Side-chain chemistry of a minibinder against aspartate aminotransferase

The site on aspartate aminotransferase posed a problem of mixed chemistry. Its helices and loops carried leucine, isoleucine and valine close beside acidic and basic side chains, so a binder had to cover nonpolar surface without leaving polar groups stranded away from water or a partner.

The target sequence: MRKMLGTKQTNVMVLGNSSLTIMFLLFNHAMLDGLLGETPMCMQKKRKFLCPAPGYDRHFGMTEYFGFELVTVPMKEDGPDMDVVEKLVASDETIKGIWCVPKYQNPTGVVFSEEVVKRFAALKPKAKDFRIFWDNAYCIHDLYKEEHEIPDLLDLAEKEGNGDTVYEFCSTSKVAFPGDGIAAFATSPANMIAFKNYLKQGTIGPDKINQLRQVRYFHSIGEMKKHMKKQADIMRPKFEMVERILEEELGSAKIASWTNPRGGYFISFDTMEGCAKRTIELCRDAGVKFTPAGATFPYGKDPKDSNIRIAPSFASAEEIEMATKIFAVSVKLATLEKLSANS

The starting design, a minibinder of 91 residues: MTDKELIEVLHEVGVEVDGEEELDEILDSKMKRYIKAAARAYQFAKKMIKKGGGDDEEIKLYKKKVKMVVKDYKFLMKVFKLKKKYNILPN

Co-folded model of the target and the binder:
Amino acid sequence: MRKMLGTKQTNVMVLGNSSLTIMFLLFNHAMLDGLLGETPMCMQKKRKFLCPAPGYDRHFGMTEYFGFELVTVPMKEDGPDMDVVEKLVASDETIKGIWCVPKYQNPTGVVFSEEVVKRFAALKPKAKDFRIFWDNAYCIHDLYKEEHEIPDLLDLAEKEGNGDTVYEFCSTSKVAFPGDGIAAFATSPANMIAFKNYLKQGTIGPDKINQLRQVRYFHSIGEMKKHMKKQADIMRPKFEMVERILEEELGSAKIASWTNPRGGYFISFDTMEGCAKRTIELCRDAGVKFTPAGATFPYGKDPKDSNIRIAPSFASAEEIEMATKIFAVSVKLATLEKLSANS
Amino acid sequence: MTDKELIEVLHEVGVEVDGEEELDEILDSKMKRYIKAAARAYQFAKKMIKKGGGDDEEIKLYKKKVKMVVKDYKFLMKVFKLKKKYNILPN
């Protein structure tokens, strides 16, 4: 798990089968105990959380569930808009964290640049209980042989004296292993001690099985990487088919844009403003099911009504071809309807 | 849009349907709703060609849109006859 997280730090915990479960427990810990001597968050009147968007709906749903006000941050080509992040984090003590998917970000496929990672490591939060939720969910999901290595945030943050701001996550739940996924968590020594003390309230004794899980994982890293190369060989033609059809049907019309990801499971698609919801409705009427419009934004509300997440990985090539062609027609139809309403 | 009006648009774009009974055999209610939306878009594009007056660039744009809609209409009718469902969501 340390190798999958891309960290040399020894403060690694293997717990459960989903990084979302560890995140949920961390929020409970923050709410009930407070973080490293700060007031329990349940006793704080205002709590905000930065949400780079388009982003992952499960992250947004979790922080909303815990009563955080979700603050949208624009995604750029190399990560979140760090000018916005740095300004907000430094000036607002109610901002308690930020969601990050640093490699093959869901849904944009963005890989955070080295500059962005270093800026995260050097953040100066006004809130002492601020945490970066660094979700490395797709760290081994390359579609092509090119290297997409990012610096270890926790290691860089430790060098800046900011190790306590970092929560790093990795999981195999998105890898097609038979049986169960395994999730890992890495943070500073102080954060890990505090979290383990929280876990004692909900579990019986320390988990020596966690140490054995780490040893078994390191033995299997080479097999896991070999498995992910096979998955990439299956997935790559599906992504290329979707991208080819979108270019053939929509490229000359200049009515949409989409990503060409080098890894992960998604293509991010943008219609003209005001057309995403209608496109999804048309697809549904044609028997094609997509993620609902708005799902990639906090509160399920895309202000521009333009972003659609496409997930080509789970259907047959025939299904993807037909679904993508119907999708392209639906985009064109929704666009023309919008133009007719404006005339 | 009525089913009669839809059949008229279908014939105009070169798709033969013999009455409302055959239309209902080809299209379920959701597919019919989709195809009616496409028919309205086609009619709008045609109206914009007439309304363009002396603006050659706008007329050229809507002529391209009509050609596109006709092609897409034929594709949709072919696909909807198959009555297949497609799901590209992760579970």

All structures were predicted, and each verdict on binding came from a computed assessment of the interface, with nothing measured. Every variant was built on the working design, meaning the best one so far, and compared with it. Residues numbered up to 91 below belong to the binder, and those above 200 to the target.

1. K30N+K85N+L89F came out ahead of the starting design in the prediction. In the binder's terminal loop, Leu89 had rested against the target's Phe290, whereas Phe89 also reached Ile310, Ala311, Pro312 and Ala323. Asn30 in helix 3 lay against Asp285 as the lysine had, and loop position 85 still only grazed Gly287. A larger ring filling a nonpolar recess was the likeliest explanation, although no replacement was tested alone. All three entered the working design.

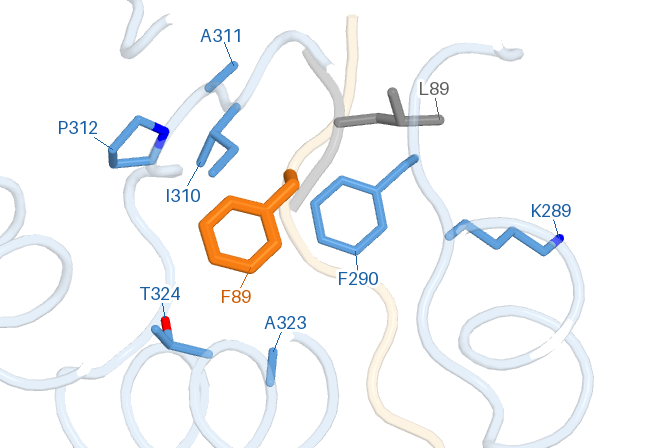
L89F beside target residues Phe290, Ile310, Pro312 and Ala323, with the old side chain in gray, the new one in orange and the target's residues in blue. Each close-up shows one of several predicted models, with close polar atoms joined by dashes; the text counts only contacts that most of the models share.

2. F44N+M68Y+F75R scored far below the working design. Phe44 in helix 3 had covered Leu339, Ser340 and Ser343, while in helix 4 Met68 had met Lys332 and Phe75 had spanned Met322, Lys325, Ile326 and Val329. The variant could not be placed reliably, so its contacts were unknown. Exchanging two phenyl rings for polar groups plausibly removed nonpolar packing, but the blame could not be apportioned.

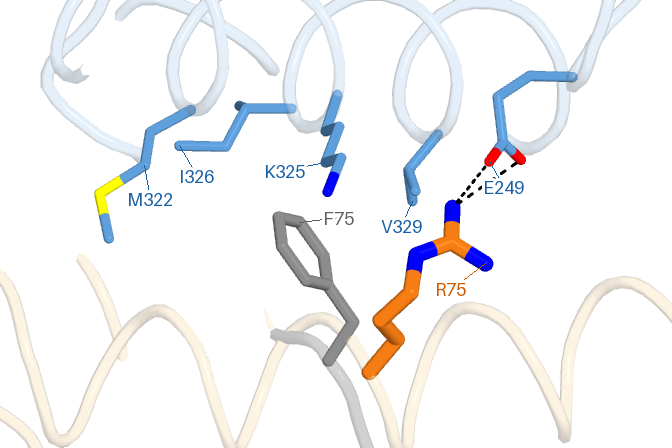
F75R with target residues Met322, Lys325, Ile326 and Val329.

3. A37K fell far behind in the prediction. Ala37 in helix 3 had been in marginal contact with Arg278, Leu282, Leu333 and Glu337, and the lysine variant gave no dependable complex. A long, charged chain probably found too little room by the leucines, or was repelled by Arg278. Light contact did not necessarily mean free space.

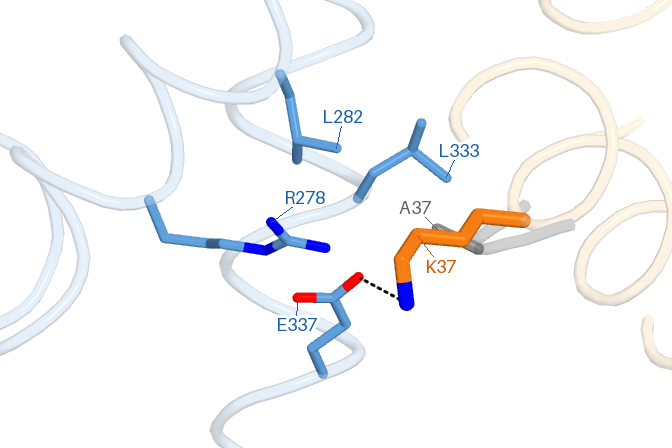
A37K among target residues Arg278, Leu282, Leu333 and Glu337.

4. With Y34R, the design scored far lower. Tyr34 in helix 3 had nestled against Leu282, Asp285, Ala286, Val329 and Leu333, and had hydrogen-bonded to both the side chain and the backbone of Ser330. No trustworthy arrangement emerged with arginine. It can donate hydrogen bonds, but its charge and flexibility presumably made it a poor substitute for a ring on this largely nonpolar patch.

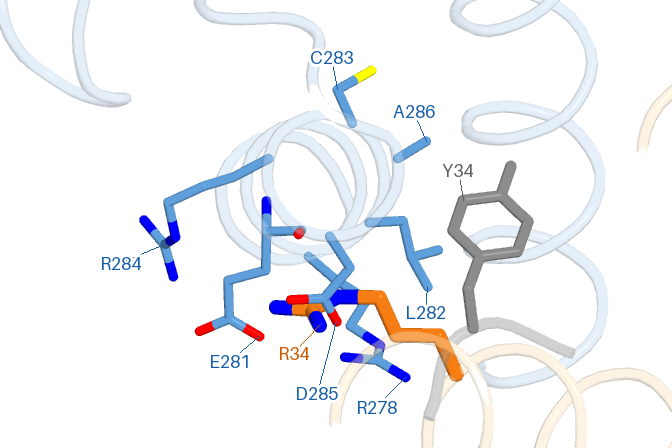
Y34R, laid onto the earlier design's pose, near target residues Arg278, Leu282, Asp285 and Ala286.

5. Y34W also came out far behind the working design. The binder's placement was again uncertain, leaving nothing to compare with the packing and Ser330 hydrogen bonds of Tyr34. Aromatic character alone was evidently insufficient: the indole may have been too broad, and it had no hydroxyl to offer the serine.

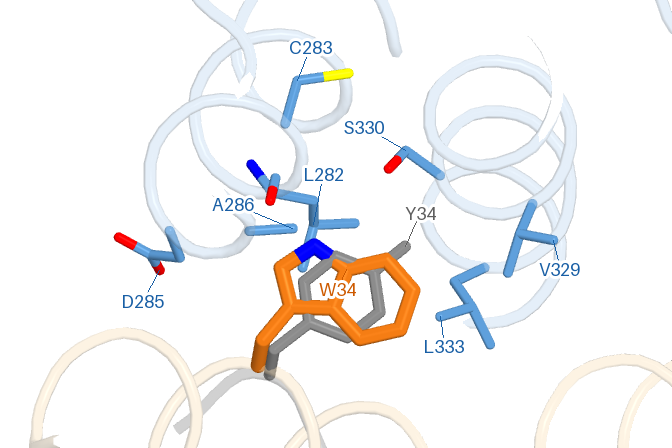
Y34W with target residues Leu282, Ala286, Ser330 and Leu333.

6. The prediction put M31W far below the working design. Met31 in helix 3 had only brushed Asp285, and the variant had no well-defined position on the target. So faint a contact did not explain the loss, though a rigid indole might have obstructed the helix's approach.

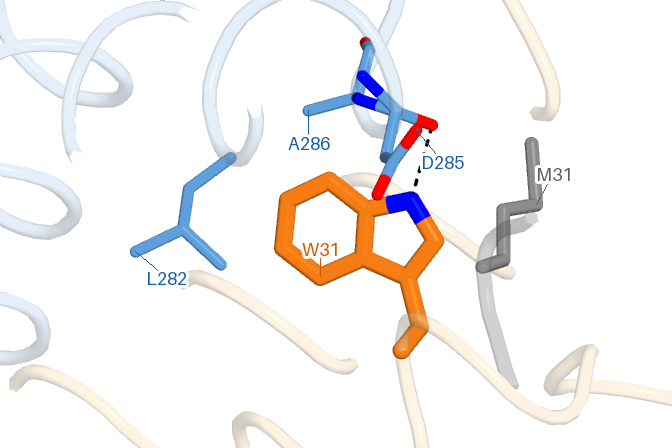
M31W near target residues Leu282, Asp285 and Ala286.

7. N30K+I88V scored above the working design. The restored Lys30 lay against Asp285, just as the asparagine had. In the loop, Ile88 had touched Glu319, Ile320 and Ala323; Val88 exchanged Ala323 for Ala315, and its main chain hydrogen-bonded to the backbone and side chain of Ser313. The shorter side chain may have let the loop settle close enough for these bonds, although a contribution from Lys30 could not be excluded. Both replacements were kept.

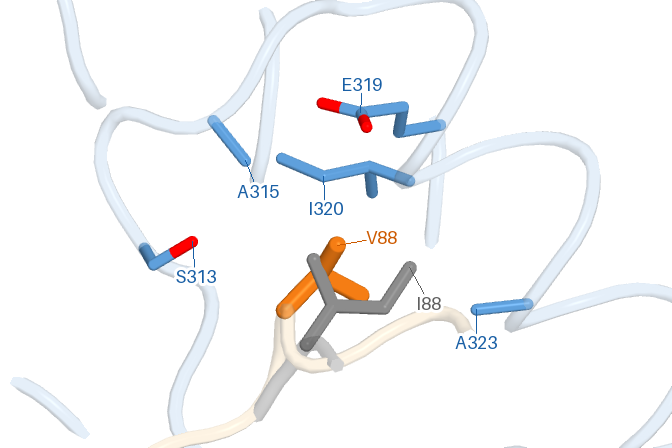
I88V with target residues Ser313, Ala315, Glu319, Ile320 and Ala323.

8. K65L came out ahead in the prediction. Lys65 in helix 4 had scarcely reached Leu336 and Leu339, whereas Leu65 packed against Leu336 and Lys332. Nearby, the binder's Tyr62 gained contact with Leu339, and Lys64 formed a hydrogen bond to the backbone of Ser252, although Phe75 and Val79 lost some packing. Leucine probably suited this surface because it could be buried without the cost of stripping water from a charge. It joined the working design.

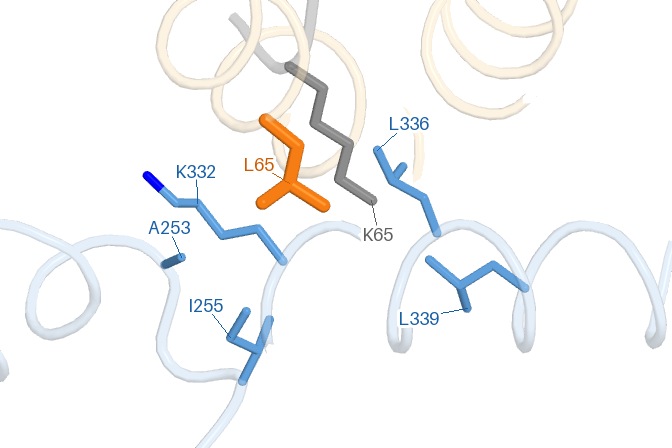
K65L with target residues Lys332, Leu336 and Leu339.

9. R33K+F80K finished far behind the working design. Arg33 in helix 3 had formed a salt bridge with Asp285, which Lys33 hardly reached despite having the same charge. Phe80 in helix 4 had covered Ala286, while Lys80 found no lasting partner. A polar and a nonpolar interaction thus vanished at adjacent target residues, and either loss could have been responsible.

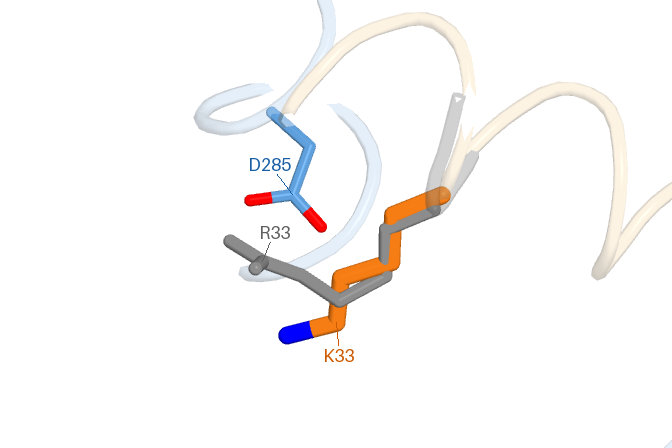
R33K and target residue Asp285.

10. Y34L+Y62F+M68D scored far below the working design. Leu34 retained only Leu282 and Ala286 from the tyrosine's contacts and could not hydrogen-bond to Ser330. Phe62 kept Leu339 and added Leu336. Asp68 gained a salt bridge with Lys332, but gave up the methionine's contact with Ala253 and brought a negative charge close to Glu249. The losses at position 34, perhaps together with this repulsion, seemed to outweigh the gains.

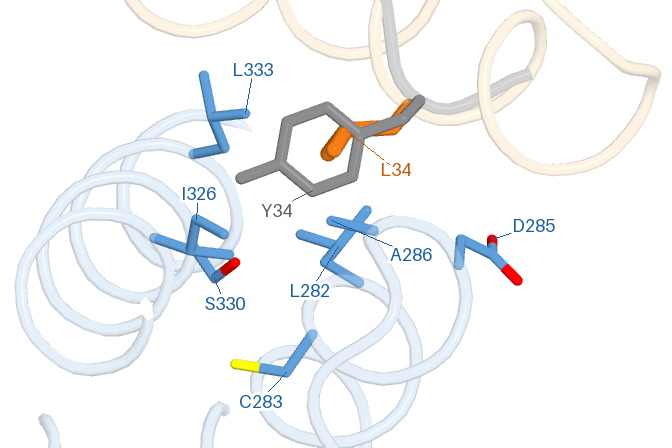
Y34L with target residues Leu282, Ala286, Ser330 and Leu333.

11. K30R+R33A+Y62M came out about level with the working design and was not adopted. Ala33 lost the salt bridge to Asp285, while Arg30 stayed against that aspartate and added a hydrogen bond to the backbone of Arg284. Met62 touched Leu336 as well as Leu339. Either the gains offset the loss or the bridge mattered little. This made F80K the stronger suspect in variant 9, without proving the case.

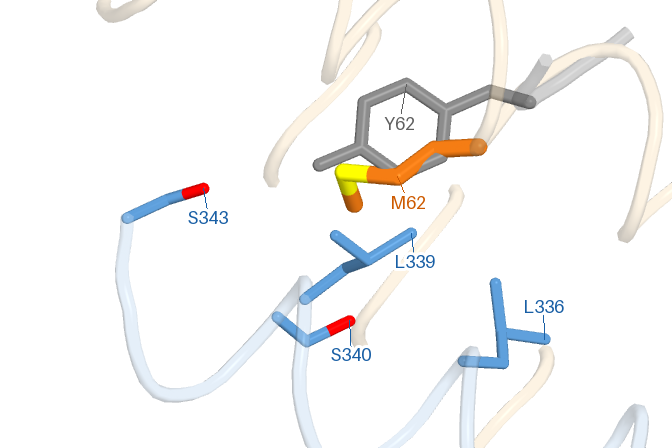
Y62M near target residues Leu336, Leu339, Ser340 and Ser343.

12. P90N left the prediction essentially unchanged. Pro90 in the terminal loop had rested on Ala311 and Ser313, and Asn90 lay against Lys289 and Phe290 instead. The binder's Tyr86 also gained a main-chain hydrogen bond with Lys289. The loop apparently traded one set of contacts for another of similar worth, and proline stayed in the working design.

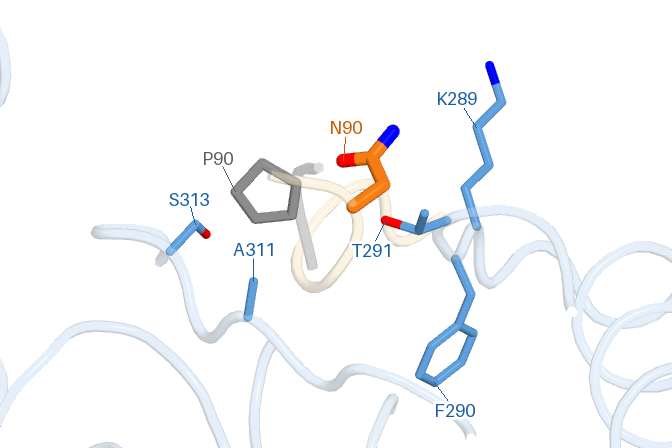
P90N with target residues Lys289, Phe290, Ala311 and Ser313.

13. For Y34F+F80Y+P90I, the result lay far below the working design. Phe34 preserved most of the ring's packing but lost Val329 and the hydrogen bonds to Ser330. Tyr80 still covered Ala286, and Ile90 met Lys289 in place of Ala311 and Ser313. The missing hydroxyl at position 34 was a reasonable suspect, though the other replacements could have added to the cost.

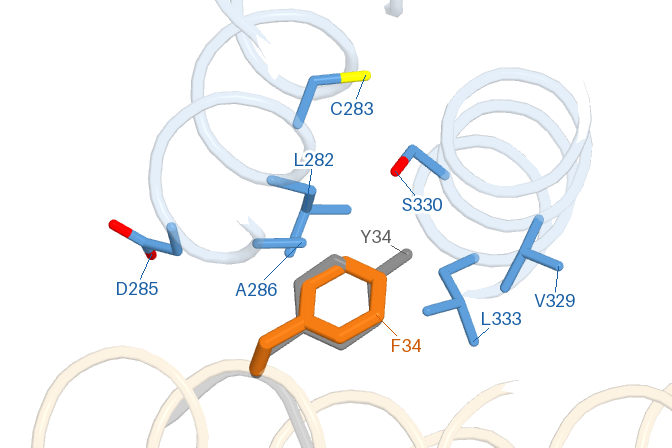
Y34F with target residues Leu282, Val329, Ser330 and Leu333.

14. Y34F+V88L came out behind the working design. Here Phe34 kept all the tyrosine's packing partners and lacked only the bonds to Ser330. Leu88 lay on Ile320 and Ala323, without the main-chain bonds that Val88 had made to Ser313. Isoleucine had lacked them too, which supported the idea that a larger side chain held the loop away. Since both replacements removed hydrogen bonds, neither could be blamed alone.

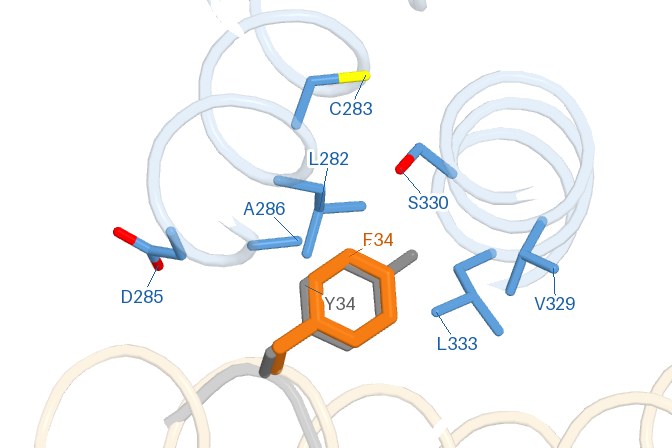
Y34F beside target residues Asp285, Ala286, Val329 and Ser330.

15. L76Y+F89Y scored far lower than the working design. Leu76 in helix 4 had touched Val329, and Phe89 had been surrounded by Val242, Val288, Phe290, Ile310, Pro312 and Ala323. The prediction did not settle on a credible complex. Each tyrosine would have brought extra bulk and a hydroxyl into nonpolar surroundings, so crowding or an unpaired polar group was a plausible cause at either position.

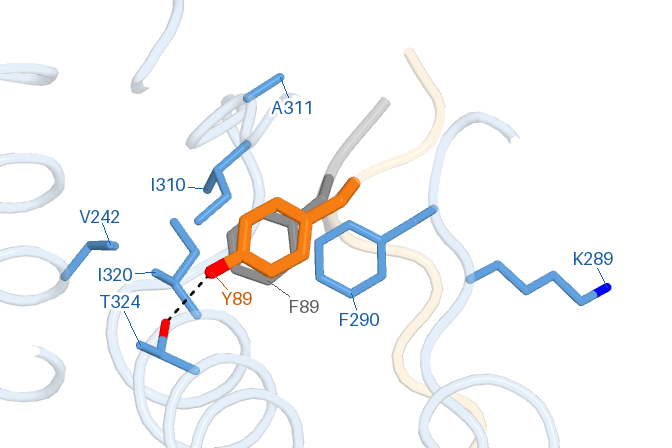
F89Y among target residues Val242, Phe290, Ile310 and Ile320.

16. F80W+F89H trailed far behind in the prediction. Trp80 kept the contact with Ala286, but His89 merely skimmed Phe290, Ala311 and their neighbours, losing the close packing of Phe89. The hydrogen bonds from Val88 to Ser313 disappeared too, as did the contact of Leu76 with Val329. The smaller, more polar imidazole probably anchored the loop poorly, although the tryptophan's bulk may also have mattered.

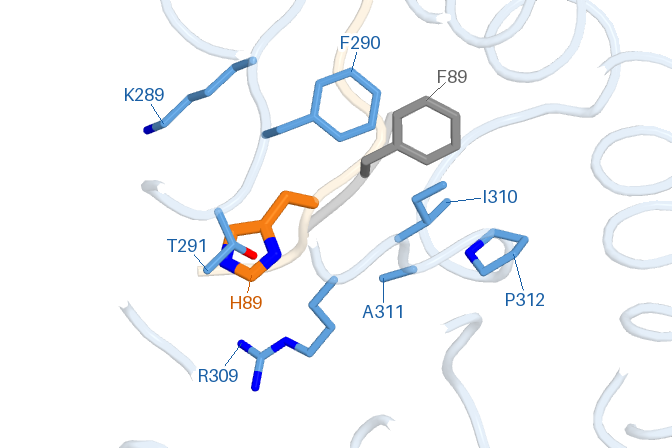
F89H with target residues Lys289, Phe290, Thr291, Ile310 and Ala311.

17. K78E+V79A scored about the same as the working design and was not carried forward. Position 78 in helix 4 made no persistent contact with the target, whichever charge it bore. Val79 had been at the fringe of Met322 and Ile326, and Ala79 remained only loosely near Met322. Both positions seemed peripheral enough to tolerate these changes.

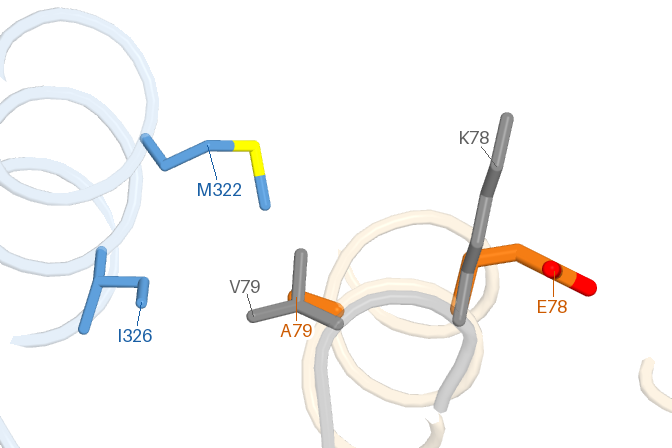
K78E+V79A with target residues Met322 and Ile326.

The best design overall was variant 8, which came out far ahead of the start in the prediction. It carried K65L+K85N+I88V+L89F, position 30 having returned to lysine.

Its sequence: MTDKELIEVLHEVGVEVDGEEELDEILDSKMKRYIKAAARAYQFAKKMIKKGGGDDEEIKLYKKLVKMVVKDYKFLMKVFKLKKNYNVFPN

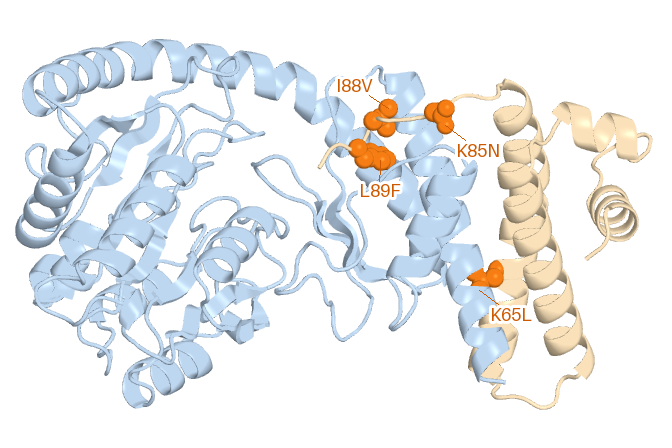
The whole final complex, with the target in pale blue, the binder in pale orange and the side chains that differ from the start as orange spheres.

The predictions favored a binder that covered the target's nonpolar patches with closely fitting side chains and added well-placed hydrogen bonds. On helix 3 this meant tyrosine at 34, with its ring against Leu282 and Leu333 and its hydroxyl available to Ser330. On helix 4 it meant leucine at 65, the only gain traced to a single replacement. Phe44, Met68, Phe75, Leu76 and Phe80 extended the nonpolar face, although they were changed only in combinations. In the terminal loop, the favored designs had a compact valine at 88, whose backbone paired with Ser313, and phenylalanine at 89 in the recess by Phe290 and Ile310.

The changes to avoid, on the same computed evidence, were lysine at 37, tryptophan at 31 and every tested departure from Tyr34. Combinations that put charge on the nonpolar face or a more polar ring at 89 also scored far lower, even where a new salt bridge formed. Positions 30, 33, 62, 78, 79 and 90 each changed in a variant that held level, and so appeared to offer the most freedom.